# Editing a minibinder against a DUF6876 protein

The target was the DUF6876 domain-containing protein of Acaryochloris thomasi RCC1774.

Target sequence: MKPKELEQRLRQFQPSPTRHRHFTGLLYTDGILYIIEKLEIEWLVLAIATHQKGTSITASKELQQFQCWKFHNGSTPVLFCYRDRLNTSPEFGRQVRATAFPLPELELFVVEGCLMLPSEYEGS

Starting binder: MSRLDRYVARARRFLRENGVTGLSERQIVRLALHFLLKDRGKMKALRNEAAAQRAVDRYLRSKRQ

Every structure and every effect on binding described here was predicted by computer, not measured.

## 1. Phe35Gln and Glu49Ser

Binder Phe35, in helix 2, had no steady contact with the target, and Glu49, in helix 4, only grazed target Phe23. At first pass, Phe35Gln with Glu49Ser seemed to hurt predicted binding badly. The variant could not be placed on the target with confidence. The sparse original contacts did not explain this, and neither edit could be blamed alone.

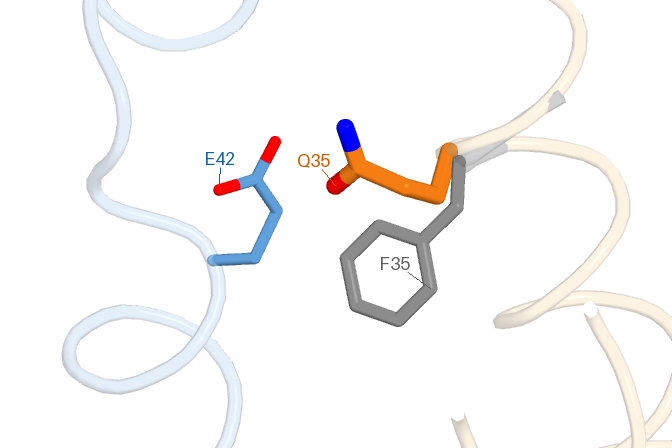
Phe35Gln near target Glu42, overlaid on the earlier pose, with the old side chain gray, the new one orange and target residues blue. In every panel, a dashed line is a polar contact in that particular model; the text follows the consensus of the predictions, so the two can differ.

## 2. Asn18Tyr and Lys38Arg

Binder Asn18, in helix 1, made a backbone hydrogen bond to target Arg94, while Lys38, in helix 2, formed a salt bridge with target Glu42. With Asn18Tyr and Lys38Arg, the binder was expected to bind more avidly, and this became the current lead.

Tyr18 kept the backbone bond and added packing against target Trp43 and Arg97. Arg38 formed salt bridges with both Glu40 and Glu42 of the target and hydrogen-bonded to its Ile36 backbone. A ring offers broad packing surface, and arginine can engage several oxygens at once, so either edit could have helped.

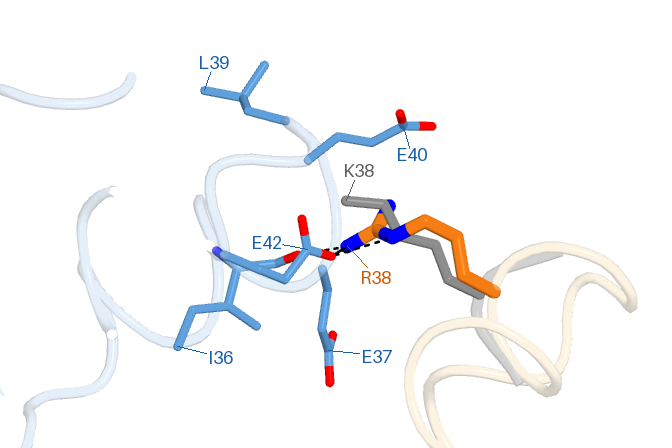
Lys38Arg with target Ile36, Glu37, Leu39, Glu40 and Glu42.

## 3. Gln27Asn

Binder Gln27, in helix 2, lay against target Phe23 and hydrogen-bonded to its backbone. The model said Gln27Asn greatly weakened the interface. Asn27 still touched Phe23 but lost the bond, and binder Arg38 lost its bond to target Ile36. One methylene shorter, the amide probably could not reach its partner.

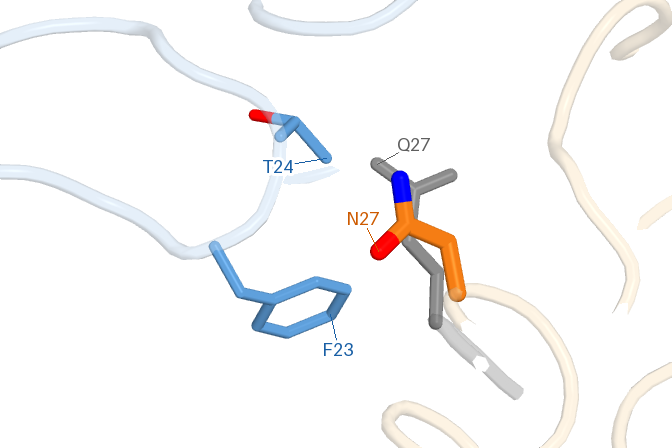
Gln27Asn with target Phe23 and Thr24.

## 4. Leu15Phe

Binder Leu15, in helix 1, made only marginal contact with target Leu46. Leu15Phe sharply loosened the predicted grip, leaving no reliable bound arrangement. The larger ring may have disturbed the binder's own packing, though the contacts could not establish this.

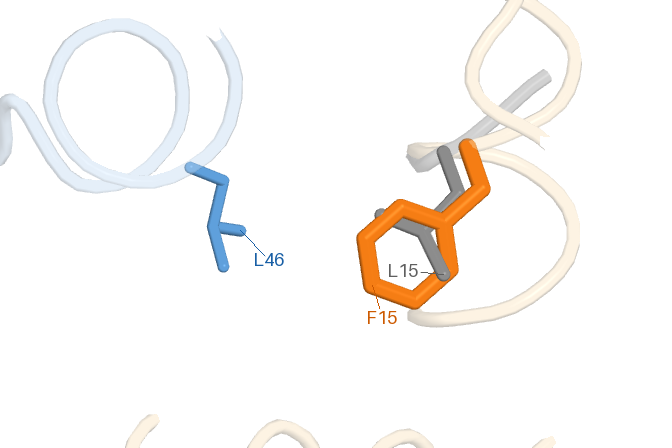
Leu15Phe near target Leu46, overlaid on the earlier pose.

## 5. Phe14Val and Leu23Asp

Binder Phe14, in helix 1, rested on target Glu42 and Trp43, and loop residue Leu23 brushed target Phe23, Leu46 and Thr50. Phe14Val with Leu23Asp appeared very harmful to predicted binding. No trustworthy complex emerged. Losing the ring's surface or putting a charge beside a largely nonpolar patch could each have been responsible.

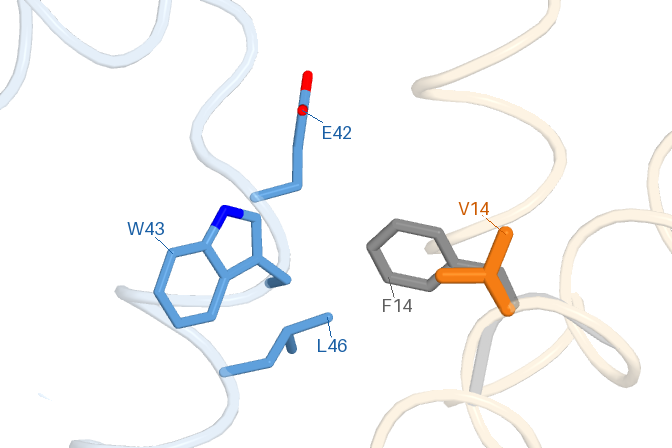
Phe14Val near target Glu42, Trp43 and Leu46, overlaid on the earlier pose.

## 6. Tyr18Phe and Val20Thr

Binder Tyr18 packed against target Trp43 and Arg97, and Val20, in the following loop, against target Leu46 and Ala47. With Tyr18Phe and Val20Thr, the binder was expected to bind less avidly.

Phe18 kept tyrosine's contacts, but Thr20 traded Leu46 and Ala47 for target Thr50, and binder Gly19 lost a backbone bond to target Arg94. This suggested that a hydroxyl suited the nonpolar patch poorly, although the edits were not tested separately.

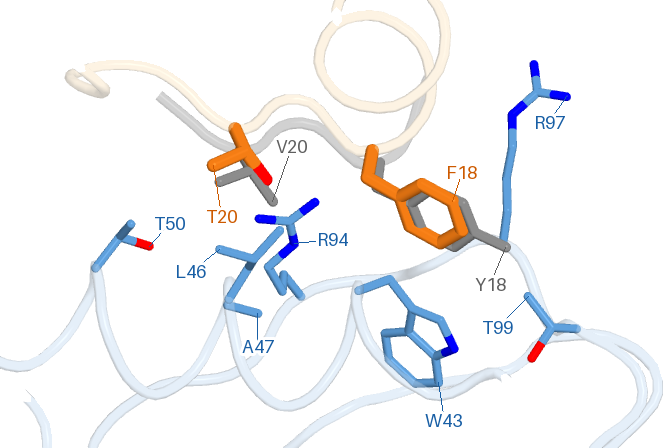
Tyr18Phe and Val20Thr with target Trp43, Leu46, Ala47, Thr50, Arg94, Arg97 and Thr99.

## 7. Phe14Tyr

Binder Phe14 lay on target Glu42 and Trp43 without hydrogen-bonding to either. According to the model, Phe14Tyr strengthened the interface, and the variant became the current lead.

Tyr14 preserved the packing and added hydrogen bonds to the backbone of both residues. The hydroxyl probably supplied a polar anchor while the ring stayed in place, outweighing the loss of binder Gly19's bond to target Arg94.

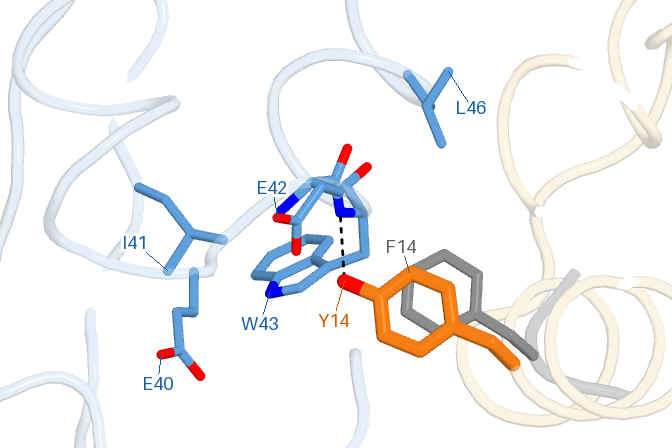
Phe14Tyr with target Glu40, Ile41, Glu42, Trp43 and Leu46.

## 8. Tyr18Arg

The ring of binder Tyr18 contacted target Trp43 and Arg97. Tyr18Arg left the modelled grip much looser. Arg18 kept Trp43 and the backbone bond to target Arg94, and binder Gly19 regained its bond, but the Arg97 contact disappeared. A positive charge near two target arginines was probably repelled where a neutral ring could pack.

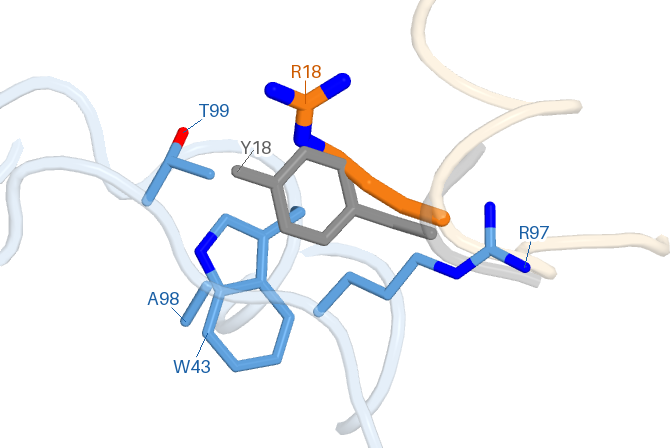
Tyr18Arg with target Trp43, Arg97, Ala98 and Thr99.

## 9. Val20Ile and His34Gln

Binder Val20 sat against target Leu46 and Ala47, while His34, in helix 2, touched and hydrogen-bonded to target Glu42. Val20Ile with His34Gln seemed to help predicted binding, and the pair was carried into the current lead.

Both new residues kept the same partners. Elsewhere, binder Gln27 regained its bond to the target's Phe23 backbone, binder Arg38 bonded to the target's Glu37 backbone, and binder Met43 packed against target Ile36. Isoleucine may have filled its patch better, or glutamine may have eased the fit of helix 2; the credit could not be divided.

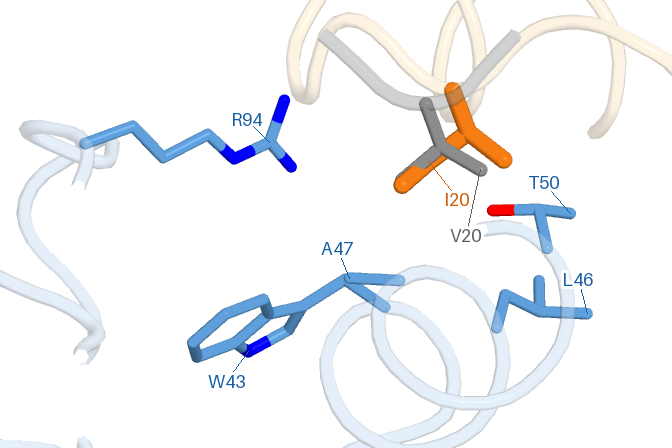
Val20Ile with target Trp43, Leu46, Ala47, Thr50 and Arg94.

## 10. Phe35Tyr and Arg47Glu

Binder Phe35 by now leaned on target Glu42, and Arg47, in helix 3, formed a salt bridge with target Glu37. With Phe35Tyr and Arg47Glu, the binder was expected to bind far less avidly.

Tyr35 only grazed Glu42, Glu47 had no lasting target contact, and binder Gln27 and Arg38 each lost a bond to the target's backbone. Reversing the charge opposite Glu37 was a plausible cause, but the tyrosine could also have contributed.

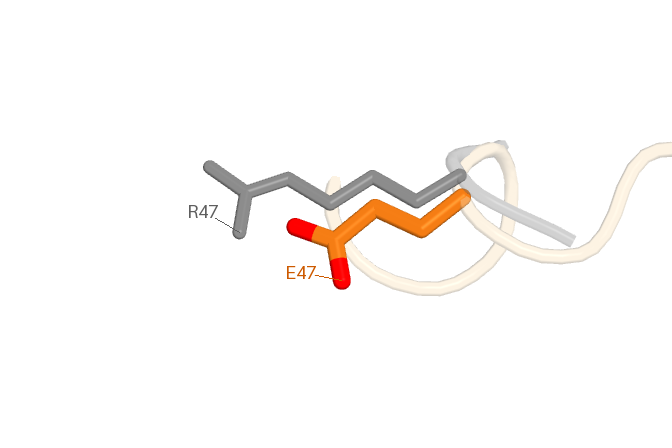
Arg47Glu with the old binder overlaid on the new pose, where no target residue was near enough to draw.

## 11. Glu17Gln

Binder Glu17, in helix 1, packed against target Arg97. The model said Glu17Gln left the interface about as strong, so it was not adopted. Gln17 made the same contact. Glu17 had formed a salt bridge with Arg97 in the starting design but not in the current lead, which may explain why the charge was dispensable.

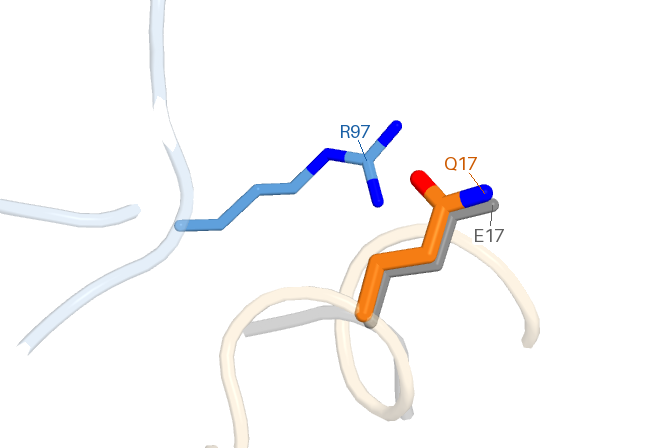
Glu17Gln with target Arg97.

## 12. Leu31Met and Phe35Tyr

Binder Leu31, in helix 2, contacted target Phe23, Glu42 and Leu46, and Phe35 also touched Glu42. Leu31Met with Phe35Tyr loosened the computed grip considerably.

Both positions lost Glu42, and binder Gln27 and Arg38 lost their bonds to the target's backbone, suggesting that helix 2 sat less snugly. Phe35Tyr had now appeared in two unfavorable pairs, making it suspect without isolating it.

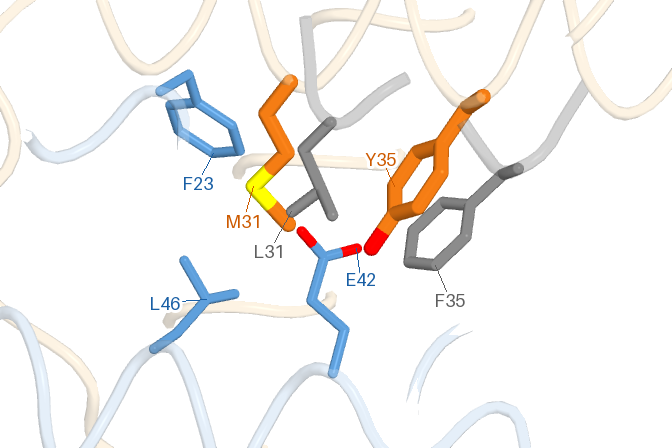
Leu31Met and Phe35Tyr with target Phe23, Glu42 and Leu46.

## 13. Gln27Tyr

Binder Gln27 both touched and hydrogen-bonded to target Phe23. Gln27Tyr seemed to hurt predicted binding severely. Tyr27 packed against target Phe23, Thr24 and Lys53, but the bond was gone and the binder sat in a different pose. Taken with Gln27Asn, this suggested that the site needed an amide at glutamine's reach, which extra surface could not replace.

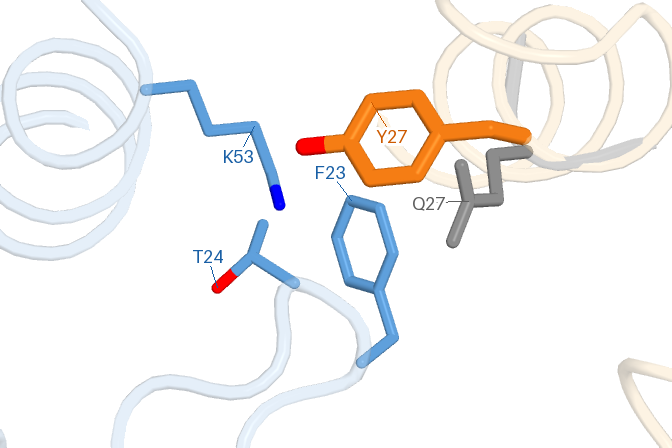
Gln27Tyr with target Phe23, Thr24 and Lys53, the old binder overlaid on the new pose.

## 14. Ile20Leu and Gln34Trp

Binder Ile20 covered target Leu46 and Ala47, and Gln34 hydrogen-bonded to target Glu42. With Ile20Leu and Gln34Trp, the binder was expected to bind much less avidly.

Leu20 added contact with target Trp43, and binder Arg38 regained a salt bridge with target Glu40. However, Trp34 touched Glu42 without bonding, binder Leu31 and Phe35 lost that residue, and binder Gln27 lost its bond. The bulky indole may have crowded its helix neighbors away, though the leucine's effect remained unknown.

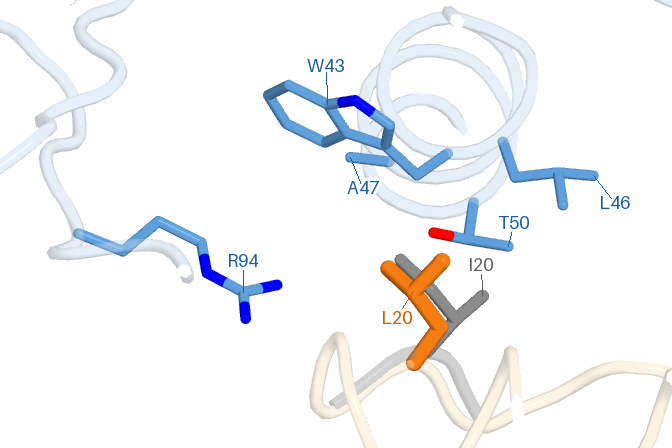
Ile20Leu with target Trp43, Leu46, Ala47, Thr50 and Arg94.

## 15. Phe35Leu

Target Glu42 was the only partner of binder Phe35 across the interface. In the model, Phe35Leu left binding essentially intact, and the current lead stood. Leu35 scarcely reached Glu42, binder Leu31 lost target Phe23, and binder Arg38 lost its bond to target Glu37. A smaller nonpolar side chain apparently sufficed here.

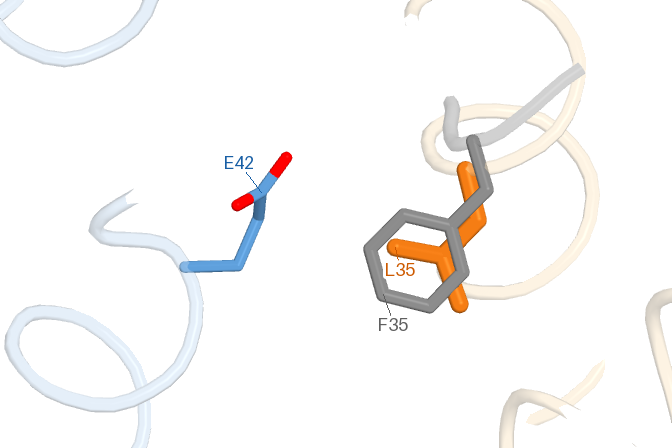
Phe35Leu with target Glu42.

## 16. Leu31Arg

Binder Leu31 nestled among target Phe23, Glu42 and Leu46. Leu31Arg greatly loosened the predicted grip. Arg31 gained a salt bridge with Glu42 but gave up Leu46, and binder Gln27, Gln34 and Arg38 each lost a hydrogen bond to the target. The new charge pair probably could not repay the lost nonpolar packing, and may have competed with Gln34 for Glu42.

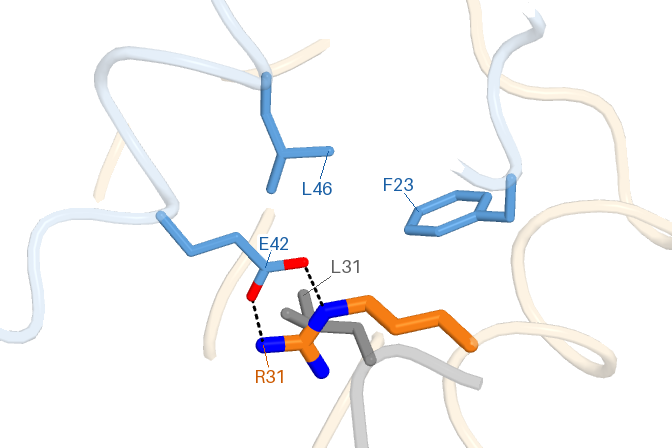
Leu31Arg with target Phe23, Glu42 and Leu46.

## 17. Glu17Ala

Binder Glu17 rested against target Arg97. Glu17Ala seemed neutral for predicted binding and was not kept. Even Ala17 touched Arg97, suggesting that the outer part of glutamate contributed little.

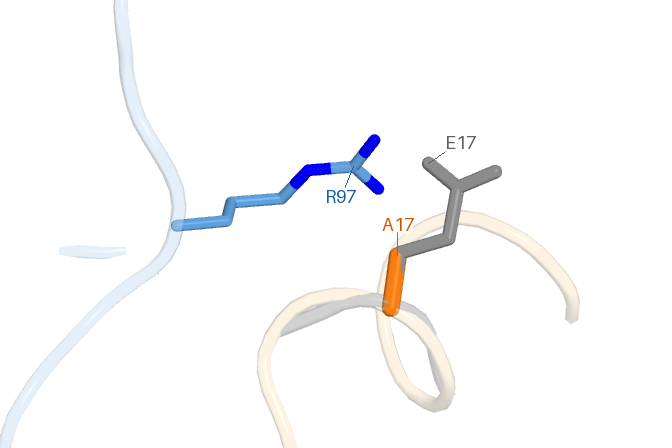
Glu17Ala with target Arg97.

## 18. Glu17Tyr

Target Arg97 was again the sole partner of binder Glu17. With Glu17Tyr, the binder was expected to bind about as before, so the current lead was unchanged. Tyr17 kept Arg97 and added a hydrogen bond to the target's Ala98 backbone. That bond may have been too exposed to water to bring a net gain.

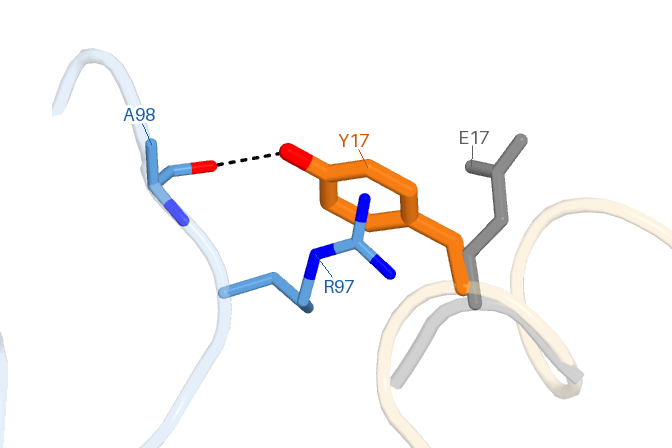
Glu17Tyr with target Arg97 and Ala98.

## The resulting design

The best design came from round 9 and carried Phe14Tyr, Asn18Tyr, Val20Ile, His34Gln and Lys38Arg. It was predicted to bind far better than the starting binder, with a confidently modelled interface.

Final binder: MSRLDRYVARARRYLREYGITGLSERQIVRLALQFLLRDRGKMKALRNEAAAQRAVDRYLRSKRQ

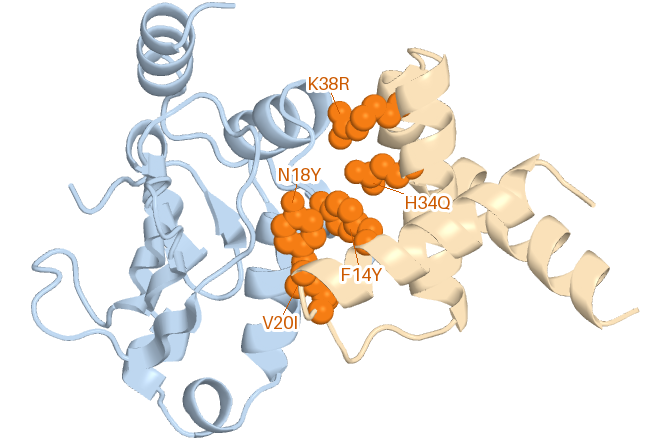
The final complex, with the target pale blue, the binder pale orange and side chains differing from the start as orange spheres.

## What this target wants

The predictions favored aromatic rings around target Trp43. Tyrosine at binder position 14, which also bonded to the target's backbone, was the only improvement traced to a single edit. Position 18 suited a neutral ring against target Arg97. The target's nonpolar Phe23, Leu46 and Ala47 were best covered by aliphatic side chains, binder Ile20 and Leu31, with Gln27 reaching the Phe23 backbone.

The target's acidic Glu37, Glu40 and Glu42 favored donors and positive charges in particular places: binder Gln34, Arg38 and Arg47, although each was judged only in paired edits. Binder position 17 was permissive, and position 35 accepted phenylalanine or leucine.

The predictions argued against arginine at binder position 18 or 31, asparagine or tyrosine at 27, and phenylalanine at 15. Less certainly, they disfavored valine at 14, threonine at 20, aspartate at 23, tryptophan at 34, polar groups at 35 and glutamate at 47. Overall, they favored edits that added contacts while preserving the surrounding packing and hydrogen bonds.